# A Nanobody Against an Acid-Rimmed Patch: Edits at Positions 52 to 111

How can a binder hold a surface that mixes acidic side chains with greasy ones? Acids reward positive charge and hydrogen bonds, while the greasy spots between them reward nonpolar contact. The binder must put each kind of side chain in the right place.

The target is a bacterial secondary thiamine-phosphate synthase enzyme, and the binder is a nanobody. Structures and binding effects alike are computed from models, and no experiment has tested them.

Target sequence: MRTVIVRTQQKDQVVDITDTVEQYLSQEGPEDGLCSIFVANTTCALTTADLDPGTDLDLLDALRHMLPHLSYRHPHDPDHTPDHLLSSIIGPGLVVPYSDRQLMLGTWQSVILVELDGPRERTLHLHAF

Starting nanobody sequence: QVQLVESGGGSVQAGGSLRLSCAASGRDISDYVMAWFRQAPGKERENVAVISRLGRRTYYAESVKGRFTISRDNAKNTVYLQMNSLKPEDTAVYYCAANDGVFNPRPTPEQFDYWGQGTQVTVSS

Computed backbone of the complex, before any changes:
Amino acid sequence: MRTVIVRTQQKDQVVDITDTVEQYLSQEGPEDGLCSIFVANTTCALTTADLDPGTDLDLLDALRHMLPHLSYRHPHDPDHTPDHLLSSIIGPGLVVPYSDRQLMLGTWQSVILVELDGPRERTLHLHAF
Amino acid sequence: QVQLVESGGGSVQAGGSLRLSCAASGRDISDYVMAWFRQAPGKERENVAVISRLGRRTYYAESVKGRFTISRDNAKNTVYLQMNSLKPEDTAVYYCAANDGVFNPRPTPEQFDYWGQGTQVTVSS
């Protein structure tokens, strides 16, 4: 298991973490298996996406337009309730199969961290088994 | 700690090609995300291309996609930018940059800690 810090730079940002995960796989774990990828923070999330130029911005725009404008009941930080909801809806983790120490991704598929309340340091836990 | 030196710039007619090289020393570039940026007179420095540590993933600015190719040879500690079908608007100083952080599809200059001195590329009509 390894913990990695990802430093995001913007309020809303997509970061391609595929390389970070594959660097970990090059150094640790079985040659083939499953890689658990988990972000130990709220207000950000993990998923996969196609990241042609501009597609990252389209994803962020779509996410910001998905939630209805409601009166939220968040007691600690009501201005950030949409950020927490989007994080929960997308999810904090993935399990990705890998072979020959490389993630078994489609040609256009990247593992991404979606930042919704940056700039921040985000904590990734990586575990190959 | 890593030192970056660009080469391969020069003058070329529109439609021509150039290949830029960025030789690194002091540290192994296999630990770094590498990028090319450019700055035209009176404009802000903009990302042209970025390549992951392992060289498996790249992103390009829309203005150069299909014409430029970033590559790396970690054994030679060198990064390249192959520039084809050059246009007058590609005229700029081109900078090599390195970052030991994460691979970002929209890299900004603030994300990079190490920079070369730049090499001039001039494309005449």

Numbering runs sequentially along each chain. On the target, the acids are D16, D19, E22, D52 and D56; V6, V14, V15, L51 and L57 supply nonpolar surface. In the starting design, CDR2 mostly faces D16, D19 and E22, while CDR3 covers the valines, D56 and L57. This design is the first current lead.

## L to I at position 54, Y to H at position 59

Both edits are in CDR2. Do they improve the current lead?

Result: Predicted affinity decreases sharply, so neither edit is kept. In the lead, L54 makes a backbone hydrogen bond to target D19 and touches E22, while Y59 hydrogen-bonds to D16 and lies against L51. The model cannot place the edited binder reliably. Histidine is a smaller ring than tyrosine, which may weaken the contact, but the pair leaves the blame unassigned.

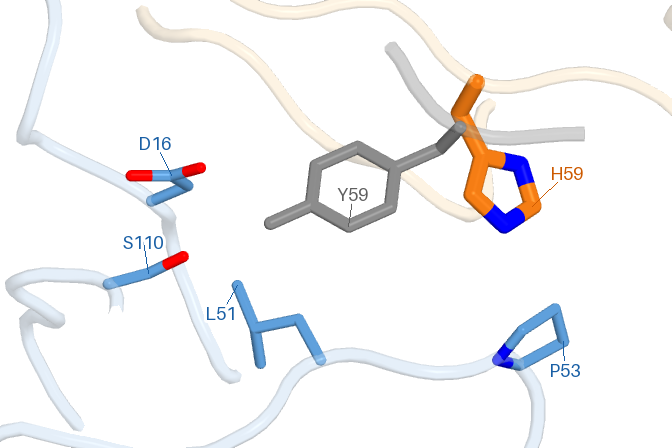
Y to H at position 59 near target D16, L51, P53 and S110; old side chain gray, new one orange, target residues blue. The close-ups each come from a single predicted structure, whose polar contacts are dashed; a bond that most other predictions lack is treated as absent in the text.

## R to T at position 56, Y to L at position 59

Two CDR2 edits again. What happens to binding?

Result: This design is predicted to bind far worse, and the current lead stands. R56 forms a salt bridge with target E22, and Y59 hydrogen-bonds to D16. No trustworthy placement remains after the edits. Threonine has no charge to offer E22 and leucine has no polar group for D16, a likely double loss.

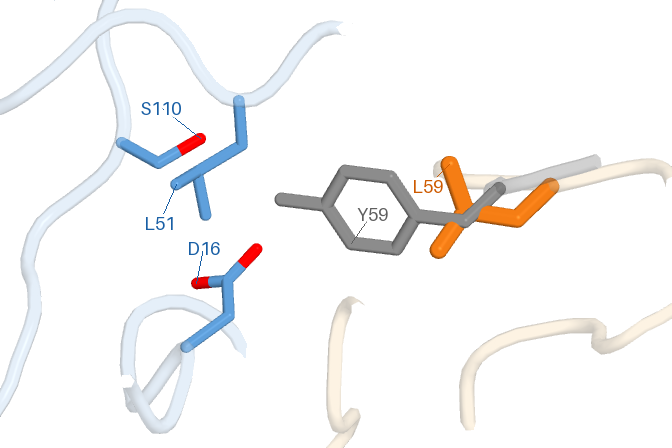
Y to L at position 59, with target D16, L51 and S110.

## R to E at position 106

This single edit reverses a charge in CDR3. Does the site accept it?

Result: The edit is expected to hurt badly and is dropped. R106 pairs with target D56 and also touches L57. With glutamate the modelled interface is no longer dependable, probably because two negative charges now face each other.

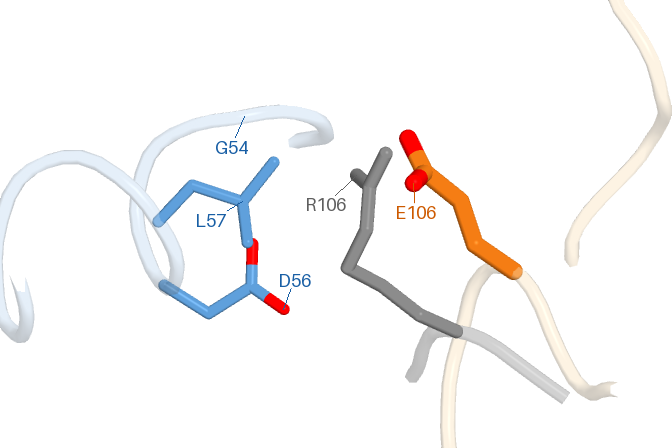
R to E at position 106, with target G54, D56 and L57.

## Y to Q at position 59, F to P at position 103

One edit is in CDR2, the other in CDR3. Can the interface absorb both?

Result: Predicted affinity falls steeply, and the current lead is unchanged. Y59 serves D16 and L51; F103 lies against D16 and shares a backbone-to-backbone hydrogen bond with it. The model finds no reliable pose for the edited design. Both edits remove an aromatic ring, which may matter, though their separate costs are unknown.

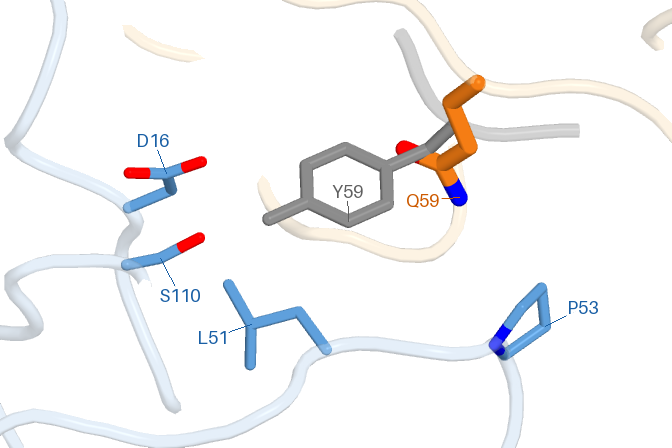
Y to Q at position 59, with target D16, L51, P53 and S110.

## L to Y at position 54, V to I at position 102

A CDR2 edit comes with a CDR3 edit. Does the pair help?

Result: This design is predicted to bind better, and both edits carry forward. Y54 keeps the backbone hydrogen bond to target D19 and now touches D19 and Q23. I102 meets T8 and Q9, where V102 met V6 and V15. Meanwhile R56 moves its salt bridge from E22 to D19. Tyrosine's larger side chain may add useful contact, but the two edits cannot be credited separately.

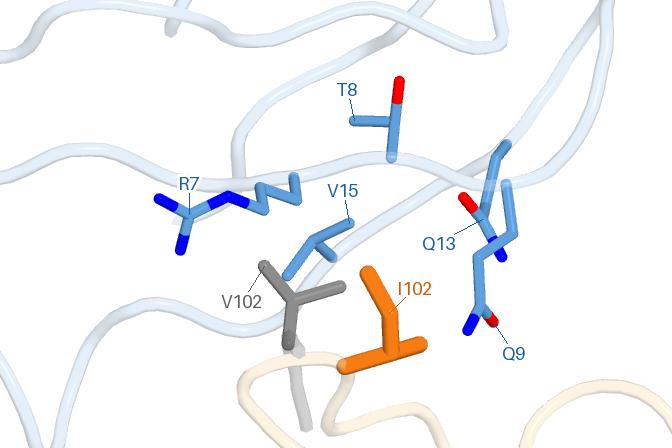
V to I at position 102, the old binder laid onto the new pose, with target R7, T8, Q9, Q13 and V15.

## N to V at position 104

This CDR3 edit trades a polar side chain for a nonpolar one. Is that a good exchange?

Result: Predicted affinity increases, and V104 joins the current lead. N104 has only slight contact with target Q13 and V14; V104 settles against Q13, and I102 regains contact with V15. A likely reason is that valine gives up less to leave water than asparagine does.

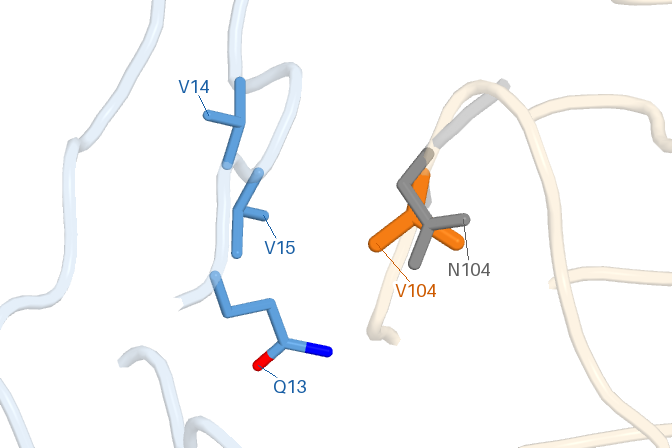
N to V at position 104, with target Q13, V14 and V15.

## S to T at position 52, G to S at position 55

Both are small CDR2 edits, each adding a little bulk. How does the lead respond?

Result: The design is predicted to bind far worse, and neither edit is kept. S52 loses its hydrogen bond to target D19, although T52 still touches that residue. S55 gains a backbone hydrogen bond to D19, and R53 gains a salt bridge there, yet R56 loses its contacts with D19 and E22. The added bulk may disturb this crowded spot, but the edits are not separated.

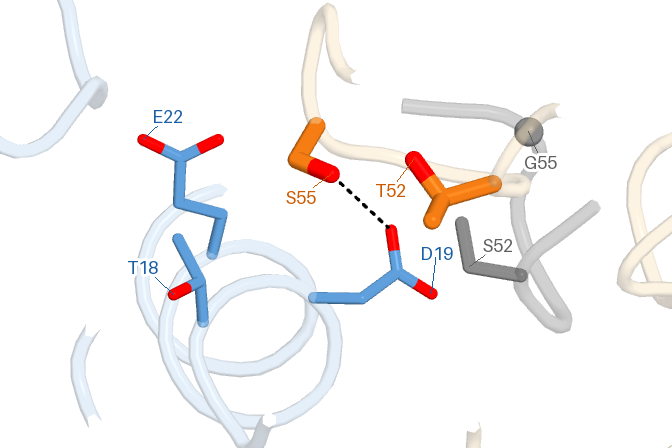
S to T at position 52 and G to S at position 55, with target T18, D19 and E22.

## F to Y at position 103

The edit adds one hydroxyl to a CDR3 ring. Does it matter?

Result: Yes; predicted affinity drops sharply, and F103 stays. In the lead, F103 lies against target D16 and shares a backbone hydrogen bond with it. The tyrosine version has no dependable pose. The extra hydroxyl may be poorly accommodated, but the listed contacts don't explain so large a loss.

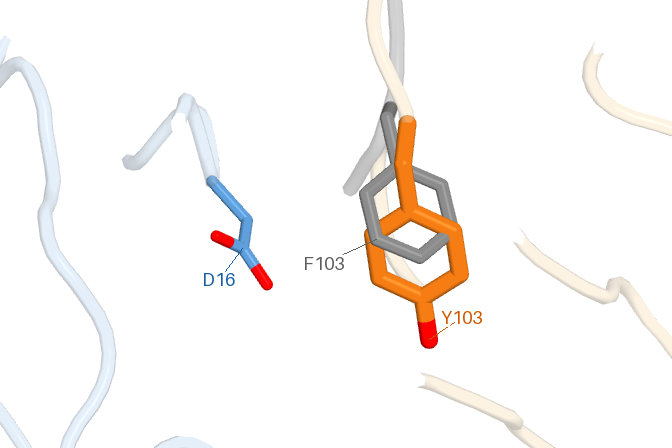
F to Y at position 103, with target D16.

## S to V at position 52, R to K at position 56

These CDR2 edits remove a hydroxyl and swap one positive side chain for another. Is charge at position 56 enough?

Result: Not in this pairing; the design is expected to bind far worse and is set aside. S52 hydrogen-bonds to target D19, while R56 forms a salt bridge with D19 and a hydrogen bond to Q23. The edited interface cannot be modelled with confidence. Valine's side chain cannot hydrogen-bond, a plausible part of the loss, but lysine's share is unresolved.

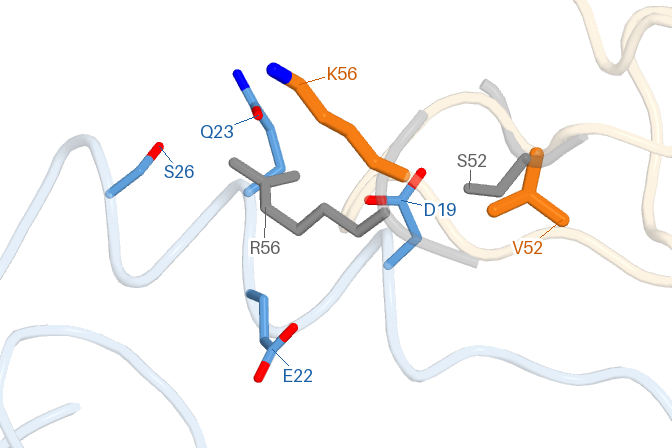
R to K at position 56 and S to V at position 52, laid onto the earlier design's pose, with target D19, E22, Q23 and S26.

## Q to G at position 111

This edit strips a CDR3 residue of its side chain. Does the side chain count?

Result: It appears to, since predicted affinity decreases sharply and Q111 is retained. Q111 touches target Q9 and makes a backbone hydrogen bond to it. With glycine, the pose becomes unreliable. Glycine cannot supply side-chain contact and is more flexible, either of which may contribute.

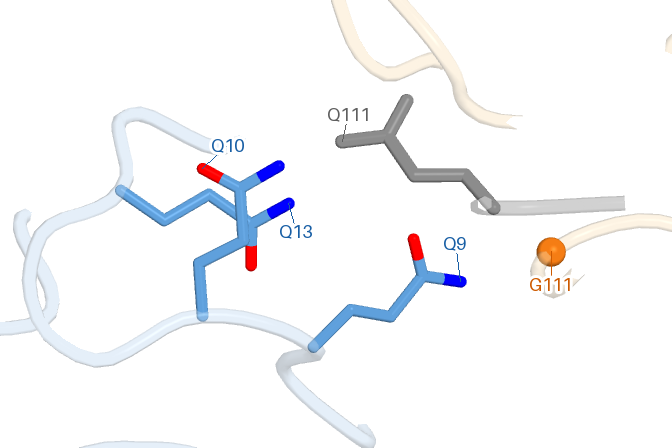
Q to G at position 111, with target Q9, Q10 and Q13.

## P to F at position 105, R to E at position 106

Neighboring CDR3 residues change together, one to a large ring and one to an acid. Can they work as a pair?

Result: The pair is predicted to bind far worse, leaving the current lead in place. P105 contacts target L51 and D56, and R106 now contacts P53 and L57. The model offers no firm placement for the new pair. An acid near D56 is again a likely problem; the phenylalanine's effect cannot be isolated.

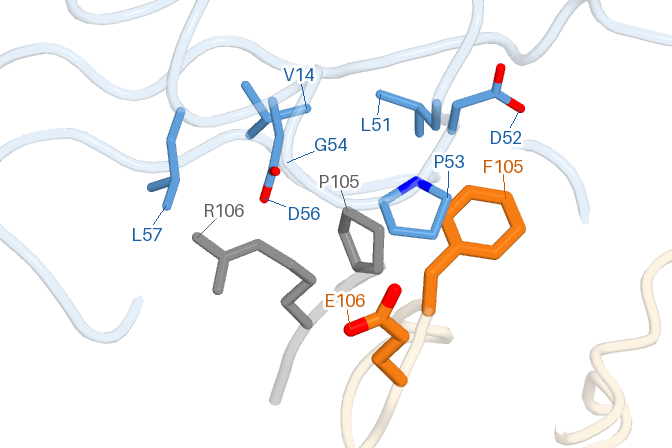
P to F at position 105 and R to E at position 106, with target V14, L51, D52, P53, G54, D56 and L57.

## P to E at position 105

Here position 105 alone changes, from nonpolar to acidic. What does the site make of it?

Result: The edit is expected to hurt severely, and P105 remains. P105 sits against target L51 and D56, and E105 leaves no reliable interface. A negative charge beside an acid and a greasy leucine is probably unwelcome.

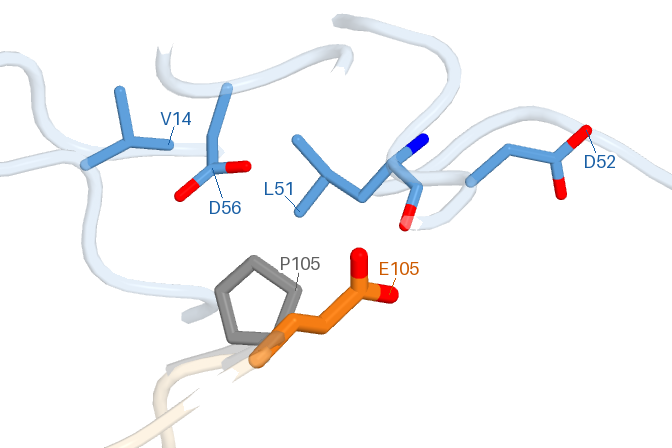
P to E at position 105, laid onto the earlier design's pose, with target V14, L51, D52 and D56.

## P to W at position 105, Q to L at position 111

Two CDR3 edits add a large ring and remove a polar side chain. Does more nonpolar surface help?

Result: Not here; predicted affinity falls by a wide margin, and both edits are discarded. P105 touches target L51 and D56, while Q111 touches Q9 and makes a backbone hydrogen bond to it. Neither arrangement survives in a credible model. Tryptophan may be too bulky and leucine a poor match for polar Q9, but the pair hides which matters.

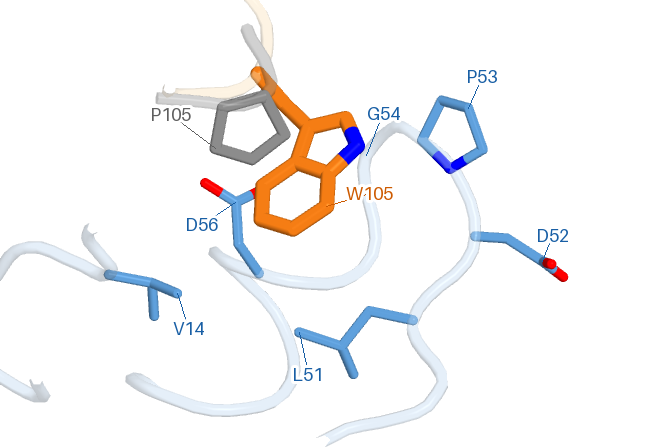
P to W at position 105, with target V14, L51, D52, P53, G54 and D56.

## R to M at position 106

The edit removes a positive charge in CDR3 but keeps a long side chain. Is the charge essential?

Result: Predicted affinity is essentially unchanged, so the current lead keeps R106. R106 touches target P53 and L57; M106 keeps only the P53 contact. Methionine is nonpolar and uncharged, so it can plausibly replace this contact without repelling D56.

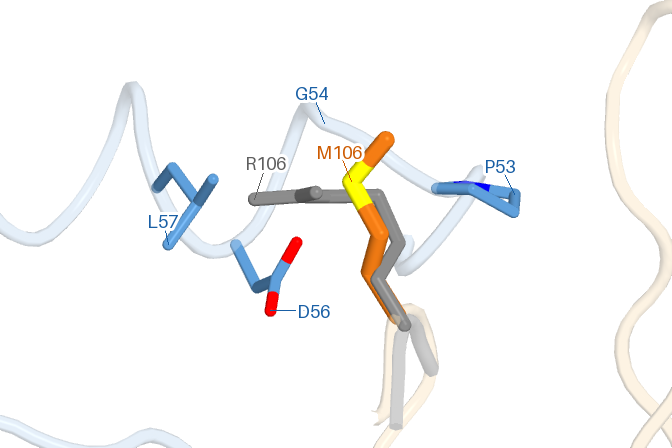
R to M at position 106, with target P53, G54, D56 and L57.

## I to V at position 102, P to V at position 105

Both CDR3 edits install valine, at 102 restoring the starting residue. Do they help together?

Result: The design is predicted to bind better, and both edits enter the current lead. V102 keeps the contacts with target Q9 and V15. V105 keeps L51 and D56 and adds D52 and P53. Elsewhere, Y59 gains a hydrogen bond to S110 and K65 a salt bridge with D52. The wider contact at 105 is a plausible cause, though the edits were not tried separately.

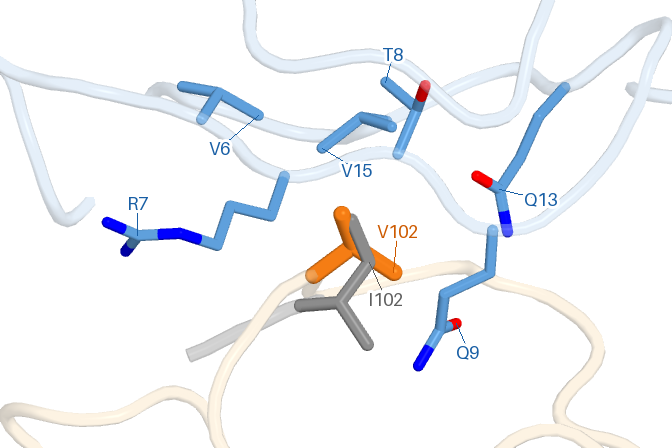
I to V at position 102, with target V6, R7, T8, Q9, Q13 and V15.

## R to H at position 56, Y to L at position 59

Two CDR2 edits replace an arginine and a tyrosine. Can the lead spare them?

Result: This design is predicted to bind far worse, and the lead stays as it is. R56 forms a salt bridge with target D19 and hydrogen-bonds to Q23; Y59 hydrogen-bonds to D16 and S110. The model cannot settle on a pose without them. Histidine is usually less charged than arginine, and leucine cannot hydrogen-bond through its side chain, so both may contribute.

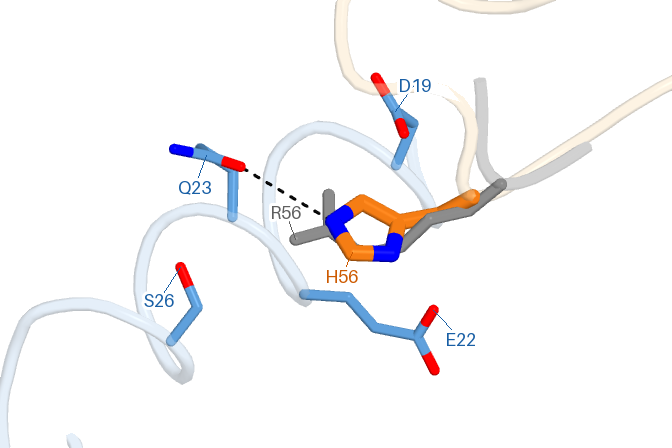
R to H at position 56, with target D19, E22, Q23 and S26.

## The Final Design

The overall best is the lead carrying Y54, V104 and V105, with V102 as at the start. Its predicted affinity is far higher than the starting design's.

Final nanobody sequence: QVQLVESGGGSVQAGGSLRLSCAASGRDISDYVMAWFRQAPGKERENVAVISRYGRRTYYAESVKGRFTISRDNAKNTVYLQMNSLKPEDTAVYYCAANDGVFVVRPTPEQFDYWGQGTQVTVSS

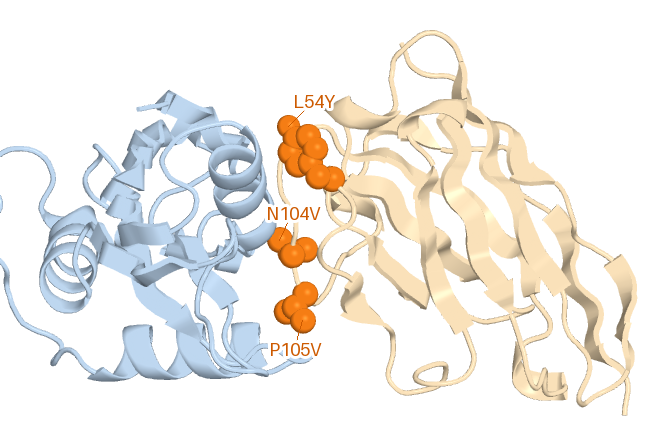
The whole final complex, target pale blue and binder pale orange, with side chains that differ from the start as orange spheres.

## What This Target Wants from a Binder

The predictions favor a polar, positively charged CDR2 facing target D19 and its neighbors. S52 and R56 both engage D19, and every replacement tried there hurts, though always alongside another edit. Tyrosine at 54 appears in a better design, but it arrived with a second edit. Y59 reaches D16, L51 and S110; histidine, leucine and glutamine all accompany large losses, again only in pairs.

In CDR3, the predictions favor compact nonpolar side chains. Valine at 104 helps on its own. Valine at 105 looks promising, though it was tested with a change at 102, where valine and isoleucine both appear in improved designs. Keep phenylalanine at 103, since even tyrosine alone is costly, and glutamine at 111, since glycine alone is too.

Above all, avoid adding acids near D56: glutamate alone is strongly unfavorable at both 105 and 106. At 106, arginine and methionine are predicted to serve about equally well, so avoiding negative charge seems to matter more there than supplying a positive one. Large rings at 105 look risky, but their cost was never isolated.